Interviewer: The target is outer spore coat protein CotE, from unclassified Bacillota.

Target sequence: MFKEIVTKAVIGKGKKTFRNTYELFTTDKISTVLGCWVINHTMSGVSENGKVKITGSFDVNIWYSYDDNTKTNVDARKISYTELVNVRLNNDQVLTNNSEILVTSLKNPTVVDVKSSNNKIIYEIEKTLGIEIIGDTKVRVQIMDNNFEDFDIIEDVPTNEEINNIVDHEIKEDYLM

Starting antibody Fv, numbered sequentially along each chain: VH: EVQLVESGGGLIQPGGSLRLSCAASGLTIGNNSISWVRQAPGKGLEWVSVISFNGITFYADSVKGRFTISRDNSKNTLYLQMNSLRAEDTAVYYCARQIGYLDSWGQGTLVTVSS VL: DIQMTQSPSSLSASVGDRVTITCQASQDIDDELNWYQQKPGKAPKLLIYDADNLQTGVPSRFSGSGSGTDFTFTISSLQPEDIATYYCQQGDDERYTFGQGTRLEIK

The predicted pose of the binder on its target:
Amino acid sequence: MFKEIVTKAVIGKGKKTFRNTYELFTTDKISTVLGCWVINHTMSGVSENGKVKITGSFDVNIWYSYDDNTKTNVDARKISYTELVNVRLNNDQVLTNNSEILVTSLKNPTVVDVKSSNNKIIYEIEKTLGIEIIGDTKVRVQIMDNNFEDFDIIEDVPTNEEINNIVDHEIKEDYLM
Amino acid sequence: EVQLVESGGGLIQPGGSLRLSCAASGLTIGNNSISWVRQAPGKGLEWVSVISFNGITFYADSVKGRFTISRDNSKNTLYLQMNSLRAEDTAVYYCARQIGYLDSWGQGTLVTVSS
Amino acid sequence: DIQMTQSPSSLSASVGDRVTITCQASQDIDDELNWYQQKPGKAPKLLIYDADNLQTGVPSRFSGSGSGTDFTFTISSLQPEDIATYYCQQGDDERYTFGQGTRLEIK
Repeated sequence: MFKEIVTKAVIGKGKKTFRNTYELFTTDKISTVLGCWVINHTMSGVSENGKVKITGSFDVNIWYSYDDNTKTNVDARKISYTELVNVRLNNDQVLTNNSEILVTSLKNPTVVDVKSSNNKIIYEIEKTLGIEIIGDTKVRVQIMDNNFEDFDIIEDVPTNEEINNIVDHEIKEDYLM
Repeated sequence: EVQLVESGGGLIQPGGSLRLSCAASGLTIGNNSISWVRQAPGKGLEWVSVISFNGITFYADSVKGRFTISRDNSKNTLYLQMNSLRAEDTAVYYCARQIGYLDSWGQGTLVTVSS
Repeated sequence: DIQMTQSPSSLSASVGDRVTITCQASQDIDDELNWYQQKPGKAPKLLIYDADNLQTGVPSRFSGSGSGTDFTFTISSLQPEDIATYYCQQGDDERYTFGQGTRLEIK
């Protein structure tokens, strides 16, 4: 009494934290790092060669002083990234070119460490991405045996047709691989 | 997962020129400071040059004026143009990611300068 | 340039021994001192960064300490696979410099 239906479903779900360190050089000797912040994070994912390829970008702003703390400057820079990840799929499902990849920023990129020395600033950015893989899959559902006589229109029309043929529950071999 | 692969080494006469390449995968050259470090046969490590992700370059005094570091972000490749080569430039040349330390290294390419 | 002096130049020890290598900077470099291992015919490998931080995947028998001008690298119990040359390197300014190296051999 089970029937297979084809539906879009989450066939894989994972998350990963990334930490990356960057070294910035300045023309002037740095006195103090005054502030760091990250904005405008965008990301997307595609399947590629059996893996998930995530591309994205964010804007990093580093505010610093120089000339014995008498002058300031801001280094504003877009960082583009590519991350390649494996996401475990449910059961015997496989990643195909038709699989849809949804990427969510679970933790936005943030500067988690910064230090400066002479003409350089070293900073670390942490982000956590969530990945969901959506694909076509066959789901076995149990069909409840109820006629659809939940309507009680009293008419002089002929009555109901029983719900379409449930006996066709396992003959179909449509599935996605 | 980060891979750096050097190429372009070989035998060259003194006064000649050679261009080394460092192809990267698993990191974006344009987002990173990448350096060249060399090692003469039987000798220690010598830092040579760096290009920062914001395009600022520095050189060791021993190569300044003769070597030029550059990159091509569309090919994700770092270069070292070596001119006016001398016997003391004979070394294995490594590229490495520089972030206050050198955390990812290539396997190196040998440059031999000999008459 | 900041000069880095390693001691000793070479060292021979038995499996299980505690091994210590020192590195001295010509000026205060705070904690900007890194340690590398280079096995024969291979590229250098980062072991310790910023004086005392162990790089991911490096065995816990390796450790580092120090600040300012004097730094120490320690292998708590020497293993046969630790035969290598070890380098310190300062990252305090834009022009990195290395110590001359310490060649470690098993007796």

Designer: All structures and binding changes here are computed predictions, unconfirmed by measurement.

Interviewer: What does heavy-chain N54H do in the first round?

Designer: Predicted affinity decreases. In CDR-H2, Asn54 rests against the target's Leu24 and hydrogen-bonds to its Phe25 backbone. Histidine yields no reliable bound structure, perhaps because its ring cannot reproduce the small amide's bonding geometry.

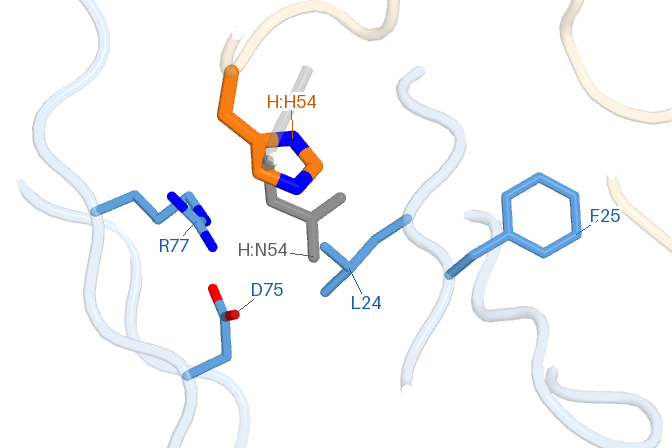
Heavy-chain N54H, with the old side chain gray, the new one orange, and target Leu24, Phe25, Asp75 and Arg77 blue. Throughout, dashed lines are the polar contacts of just the one model drawn; the description keeps to bonds found in a majority of the models.

Interviewer: What about heavy-chain Q98S, in CDR-H3?

Designer: It is predicted to stabilize the complex and enters the working design. Gln98 hydrogen-bonds to target Glu23, which serine only grazes. However, heavy-chain Ser33 now lies against Glu23, and light-chain Asp92 gains a hydrogen bond to target Asn118. The shorter side chain may let neighbouring loops settle closer.

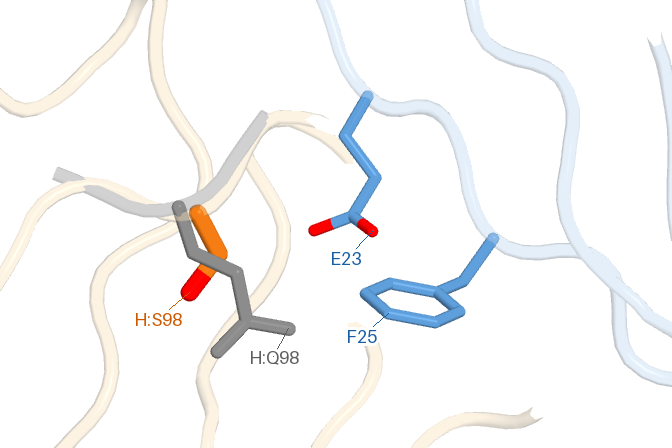
Heavy-chain Q98S with target Glu23 and Phe25.

Interviewer: And light-chain D93G, in CDR-L3?

Designer: That edit is predicted to destabilize the complex. Asp93 only brushes target Asn118 and Lys120. Glycine adds a backbone hydrogen bond to Lys120, and heavy-chain Ser33 gains a bond to target Glu23, but light-chain Asp92 loses its backbone bonds to target Ser117 and Asn118. Glycine's flexibility may unsettle its neighbour, outweighing the gains.

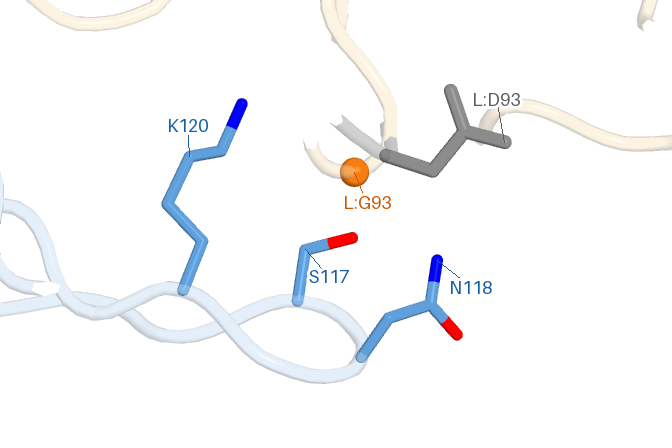
Light-chain D93G with target Ser117, Asn118 and Lys120.

Interviewer: How does heavy-chain N54W fare?

Designer: Predicted affinity decreases sharply. Asparagine contacts target Leu24 and the Phe25 backbone, whereas the tryptophan variant cannot be placed with confidence. Reaching a backbone requires a close approach, which a bulky indole probably obstructs.

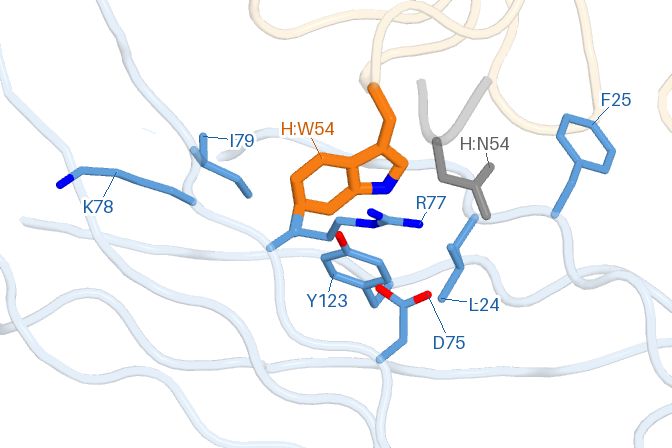
Heavy-chain N54W with target residues including Leu24, Phe25, Asp75 and Arg77.

Interviewer: What happens with heavy-chain I99Y?

Designer: It is predicted to destabilize the complex greatly. Ile99, in CDR-H3, sits against target Thr21. Tyrosine gives no trustworthy binding mode, so I can only infer that this spot suits a compact aliphatic group better than a long aromatic one.

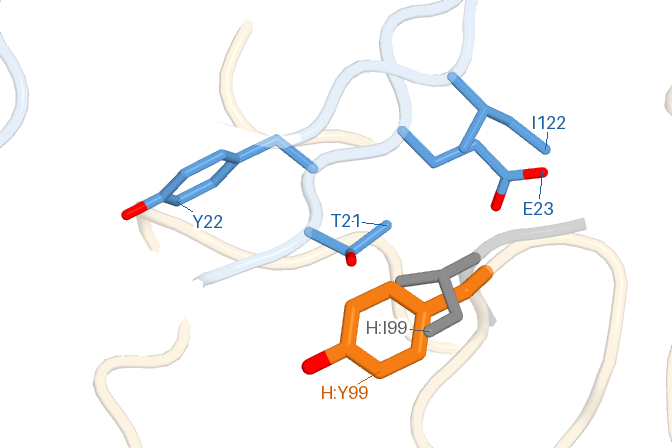
Heavy-chain I99Y with target Thr21, Tyr22, Glu23 and Ile122.

Interviewer: And the round with heavy-chain N54M?

Designer: There is a large decrease in predicted affinity, and the bound arrangement is uncertain. Methionine is flexible, but its side chain cannot replace asparagine's hydrogen bond to the target's Phe25 backbone. Taken with histidine and tryptophan, this suggests that the position needs both small size and precise polar geometry.

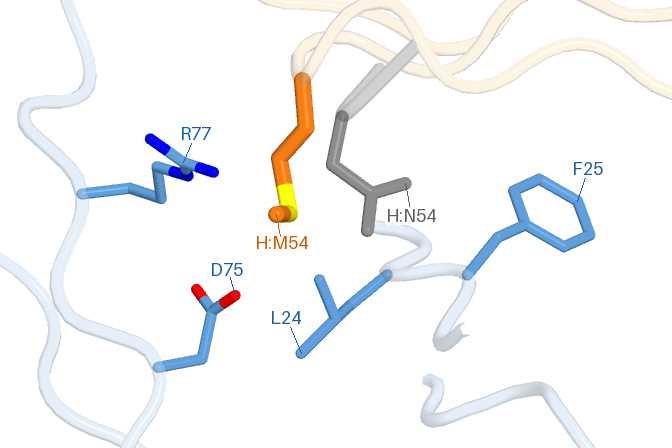
Heavy-chain N54M with target Leu24, Phe25, Asp75 and Arg77.

Interviewer: What does heavy-chain S52M do in that same loop?

Designer: The edit is predicted to strongly destabilize the complex. Ser52 lies against target Phe25. Methionine might seem a natural partner for that hydrophobic ring, but no dependable structure emerges, and the contacts do not explain the loss.

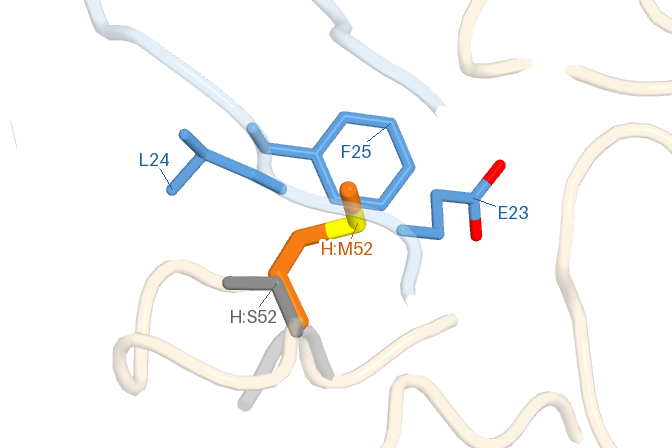
Heavy-chain S52M, overlaid on the earlier design's pose, with target Glu23, Leu24 and Phe25.

Interviewer: How about heavy-chain S98Y?

Designer: Predicted affinity decreases steeply, so serine stays. It makes only slight contact with target Glu23, and the tyrosine variant has no convincing placement. Serine outperforms both glutamine and tyrosine here, which suggests that room is limited.

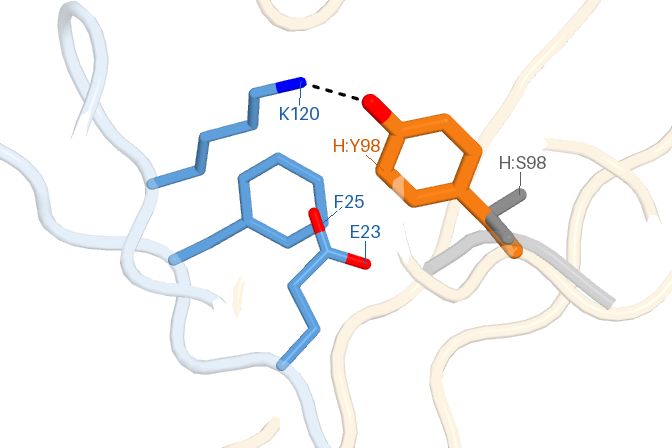
Heavy-chain S98Y with target Glu23, Phe25 and Lys120.

Interviewer: What follows from light-chain G91L?

Designer: It is predicted to destabilize the complex. Gly91, in CDR-L3, hydrogen-bonds through its backbone to target Lys120. With leucine, the binding mode is unresolved. Adding a branched side chain may crowd the lysine or alter the backbone shape that presents the bond.

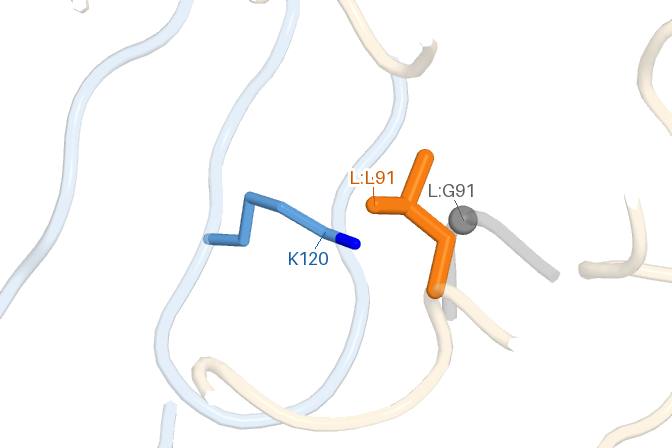
Light-chain G91L with target Lys120.

Interviewer: And heavy-chain N31L, in CDR-H1?

Designer: Predicted affinity decreases by a wide margin. Asn31 hydrogen-bonds to the backbone of target Ser80, and leucine leaves no reliable complex to inspect. The two side chains are similar in size, so losing the polar amide is a plausible cause.

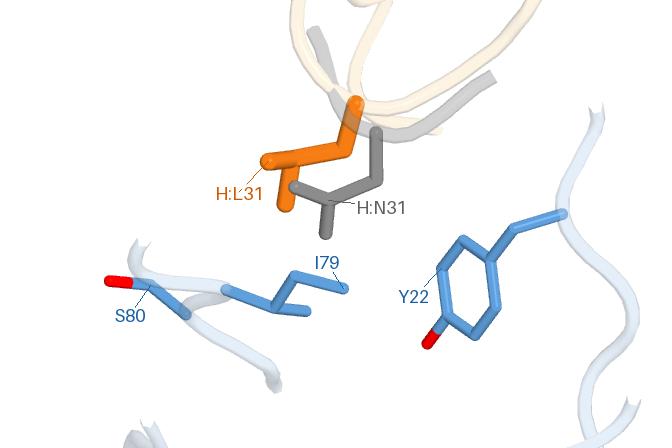
Heavy-chain N31L with target Tyr22, Ile79 and Ser80.

Interviewer: What does the round with light-chain D92Y show?

Designer: Predicted affinity increases, and the working design takes on the edit. Asp92 hydrogen-bonds to target Ser117 and Asn118 through both backbone and side chain. Tyrosine keeps only the backbone bond to Ser117 but lies against both residues. Its broad ring may be worth more than the lost bonds, especially as pulling a charged aspartate out of water is costly.

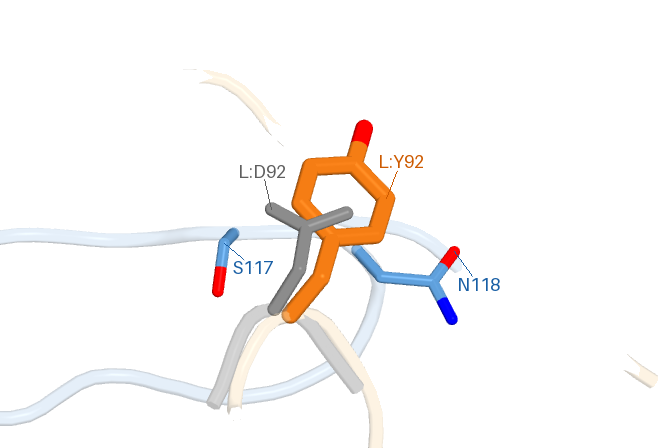
Light-chain D92Y with target Ser117 and Asn118.

Interviewer: How does heavy-chain F53Q fare?

Designer: It is predicted to stabilize the complex and is carried forward. Phe53, in CDR-H2, touches target Tyr22, Glu23, Leu24, Arg77 and Tyr123. Glutamine touches only the last two, but hydrogen-bonds to Tyr123 and, through its backbone, to Arg77.

Nearby, heavy-chain Asn31 gains contact with target Tyr22, heavy-chain Ser52 bonds to the target's Phe25 backbone, and heavy-chain Asn54 bonds to target Asp75. A salt bridge between light-chain Asp31 and target Lys115 is lost. The slimmer, polar residue seems to allow a hydrogen-bond network that more than compensates.

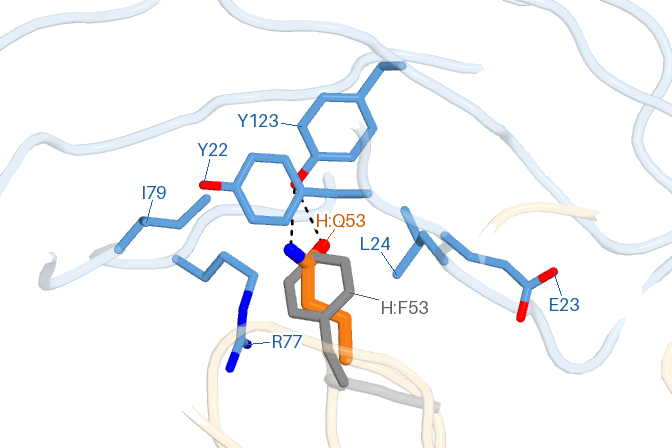
Heavy-chain F53Q with target residues including Tyr22, Leu24, Arg77 and Tyr123.

Interviewer: What about heavy-chain S33L?

Designer: This edit is predicted to destabilize the complex severely. Ser33, in CDR-H1, nestles against target Glu23 and hydrogen-bonds to its backbone. The leucine variant cannot be positioned reliably, probably because it removes the hydroxyl and adds bulk where the chains approach closely.

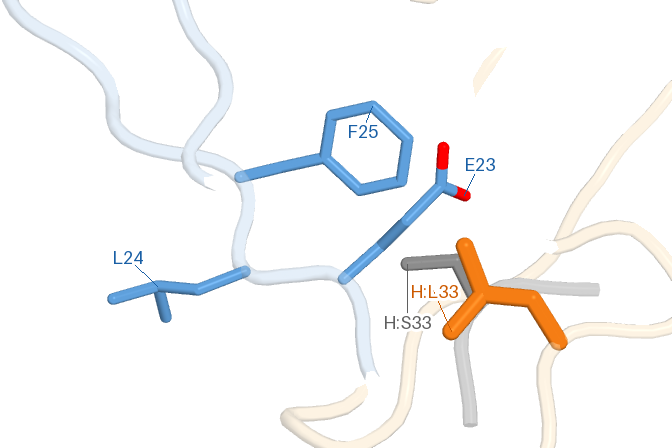
Heavy-chain S33L with target Glu23, Leu24 and Phe25.

Interviewer: And heavy-chain S52Y?

Designer: Predicted affinity is essentially unchanged, so the working design keeps serine. Tyrosine gives up the bond to the target's Phe25 backbone but touches its Glu23, Phe25 and Lys120. Heavy-chain Ile56 replaces Val50 against Phe25, and light-chain Asp93 gains a backbone bond to Lys120. Meanwhile, heavy-chain Gln53 and Asn54 lose their bonds to target Arg77 and Asp75. Gains and losses appear to cancel. Since tyrosine is tolerated, size alone cannot explain the methionine result.

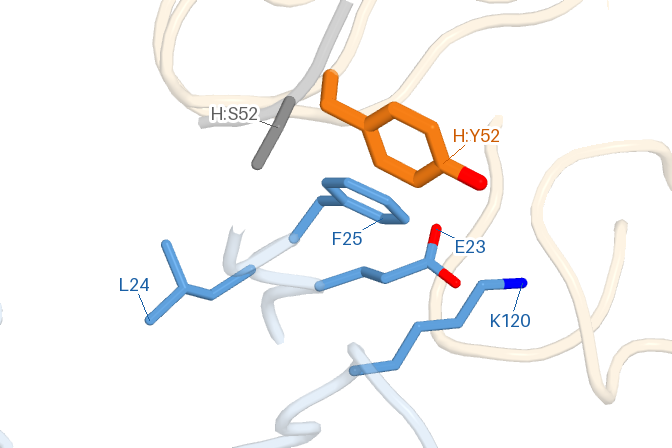
Heavy-chain S52Y with target Glu23, Leu24, Phe25 and Lys120.

Interviewer: Which design comes out best overall?

Designer: The one combining heavy-chain Q98S and F53Q with light-chain D92Y. Its predicted affinity is far above that of the start, and its interface is modelled with confidence.

Final sequence: VH: EVQLVESGGGLIQPGGSLRLSCAASGLTIGNNSISWVRQAPGKGLEWVSVISQNGITFYADSVKGRFTISRDNSKNTLYLQMNSLRAEDTAVYYCARSIGYLDSWGQGTLVTVSS VL: DIQMTQSPSSLSASVGDRVTITCQASQDIDDELNWYQQKPGKAPKLLIYDADNLQTGVPSRFSGSGSGTDFTFTISSLQPEDIATYYCQQGYDERYTFGQGTRLEIK

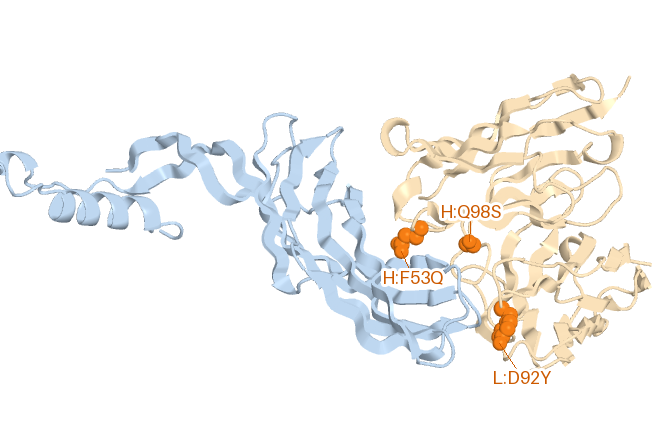
The whole final complex, with the target pale blue, the binder pale orange and side chains that differ from the start as orange spheres.

Interviewer: So what does this target want from a binder?

Designer: The predictions favor small polar side chains that reach the backbone of its strands: heavy-chain Asn31 to Ser80, Ser33 to Glu23, and Ser52 and Asn54 to Phe25. In the final model, target Glu23 also takes hydrogen bonds from heavy-chain Ser98, the heavy-chain Gly100 backbone and light-chain Tyr96. Hydrophobic contact comes from heavy-chain Val50 and Phe58 and light-chain Tyr96 around target Phe25, and from heavy-chain Ile99 at target Thr21.

They also favor glutamine at heavy-chain 53, facing target Arg77 and Tyr123, and an aromatic ring at light-chain 92, facing target Ser117 and Asn118. Light-chain Glu32 and Asp50 form salt bridges with target Lys120 and Lys115, respectively, though no edit tests them.

They disfavor leucine at heavy-chain 31 or 33, methionine at 52, larger replacements at 54, and tyrosine at 98 or 99. In the light chain, they favor keeping glycine at 91 and avoiding it at 93.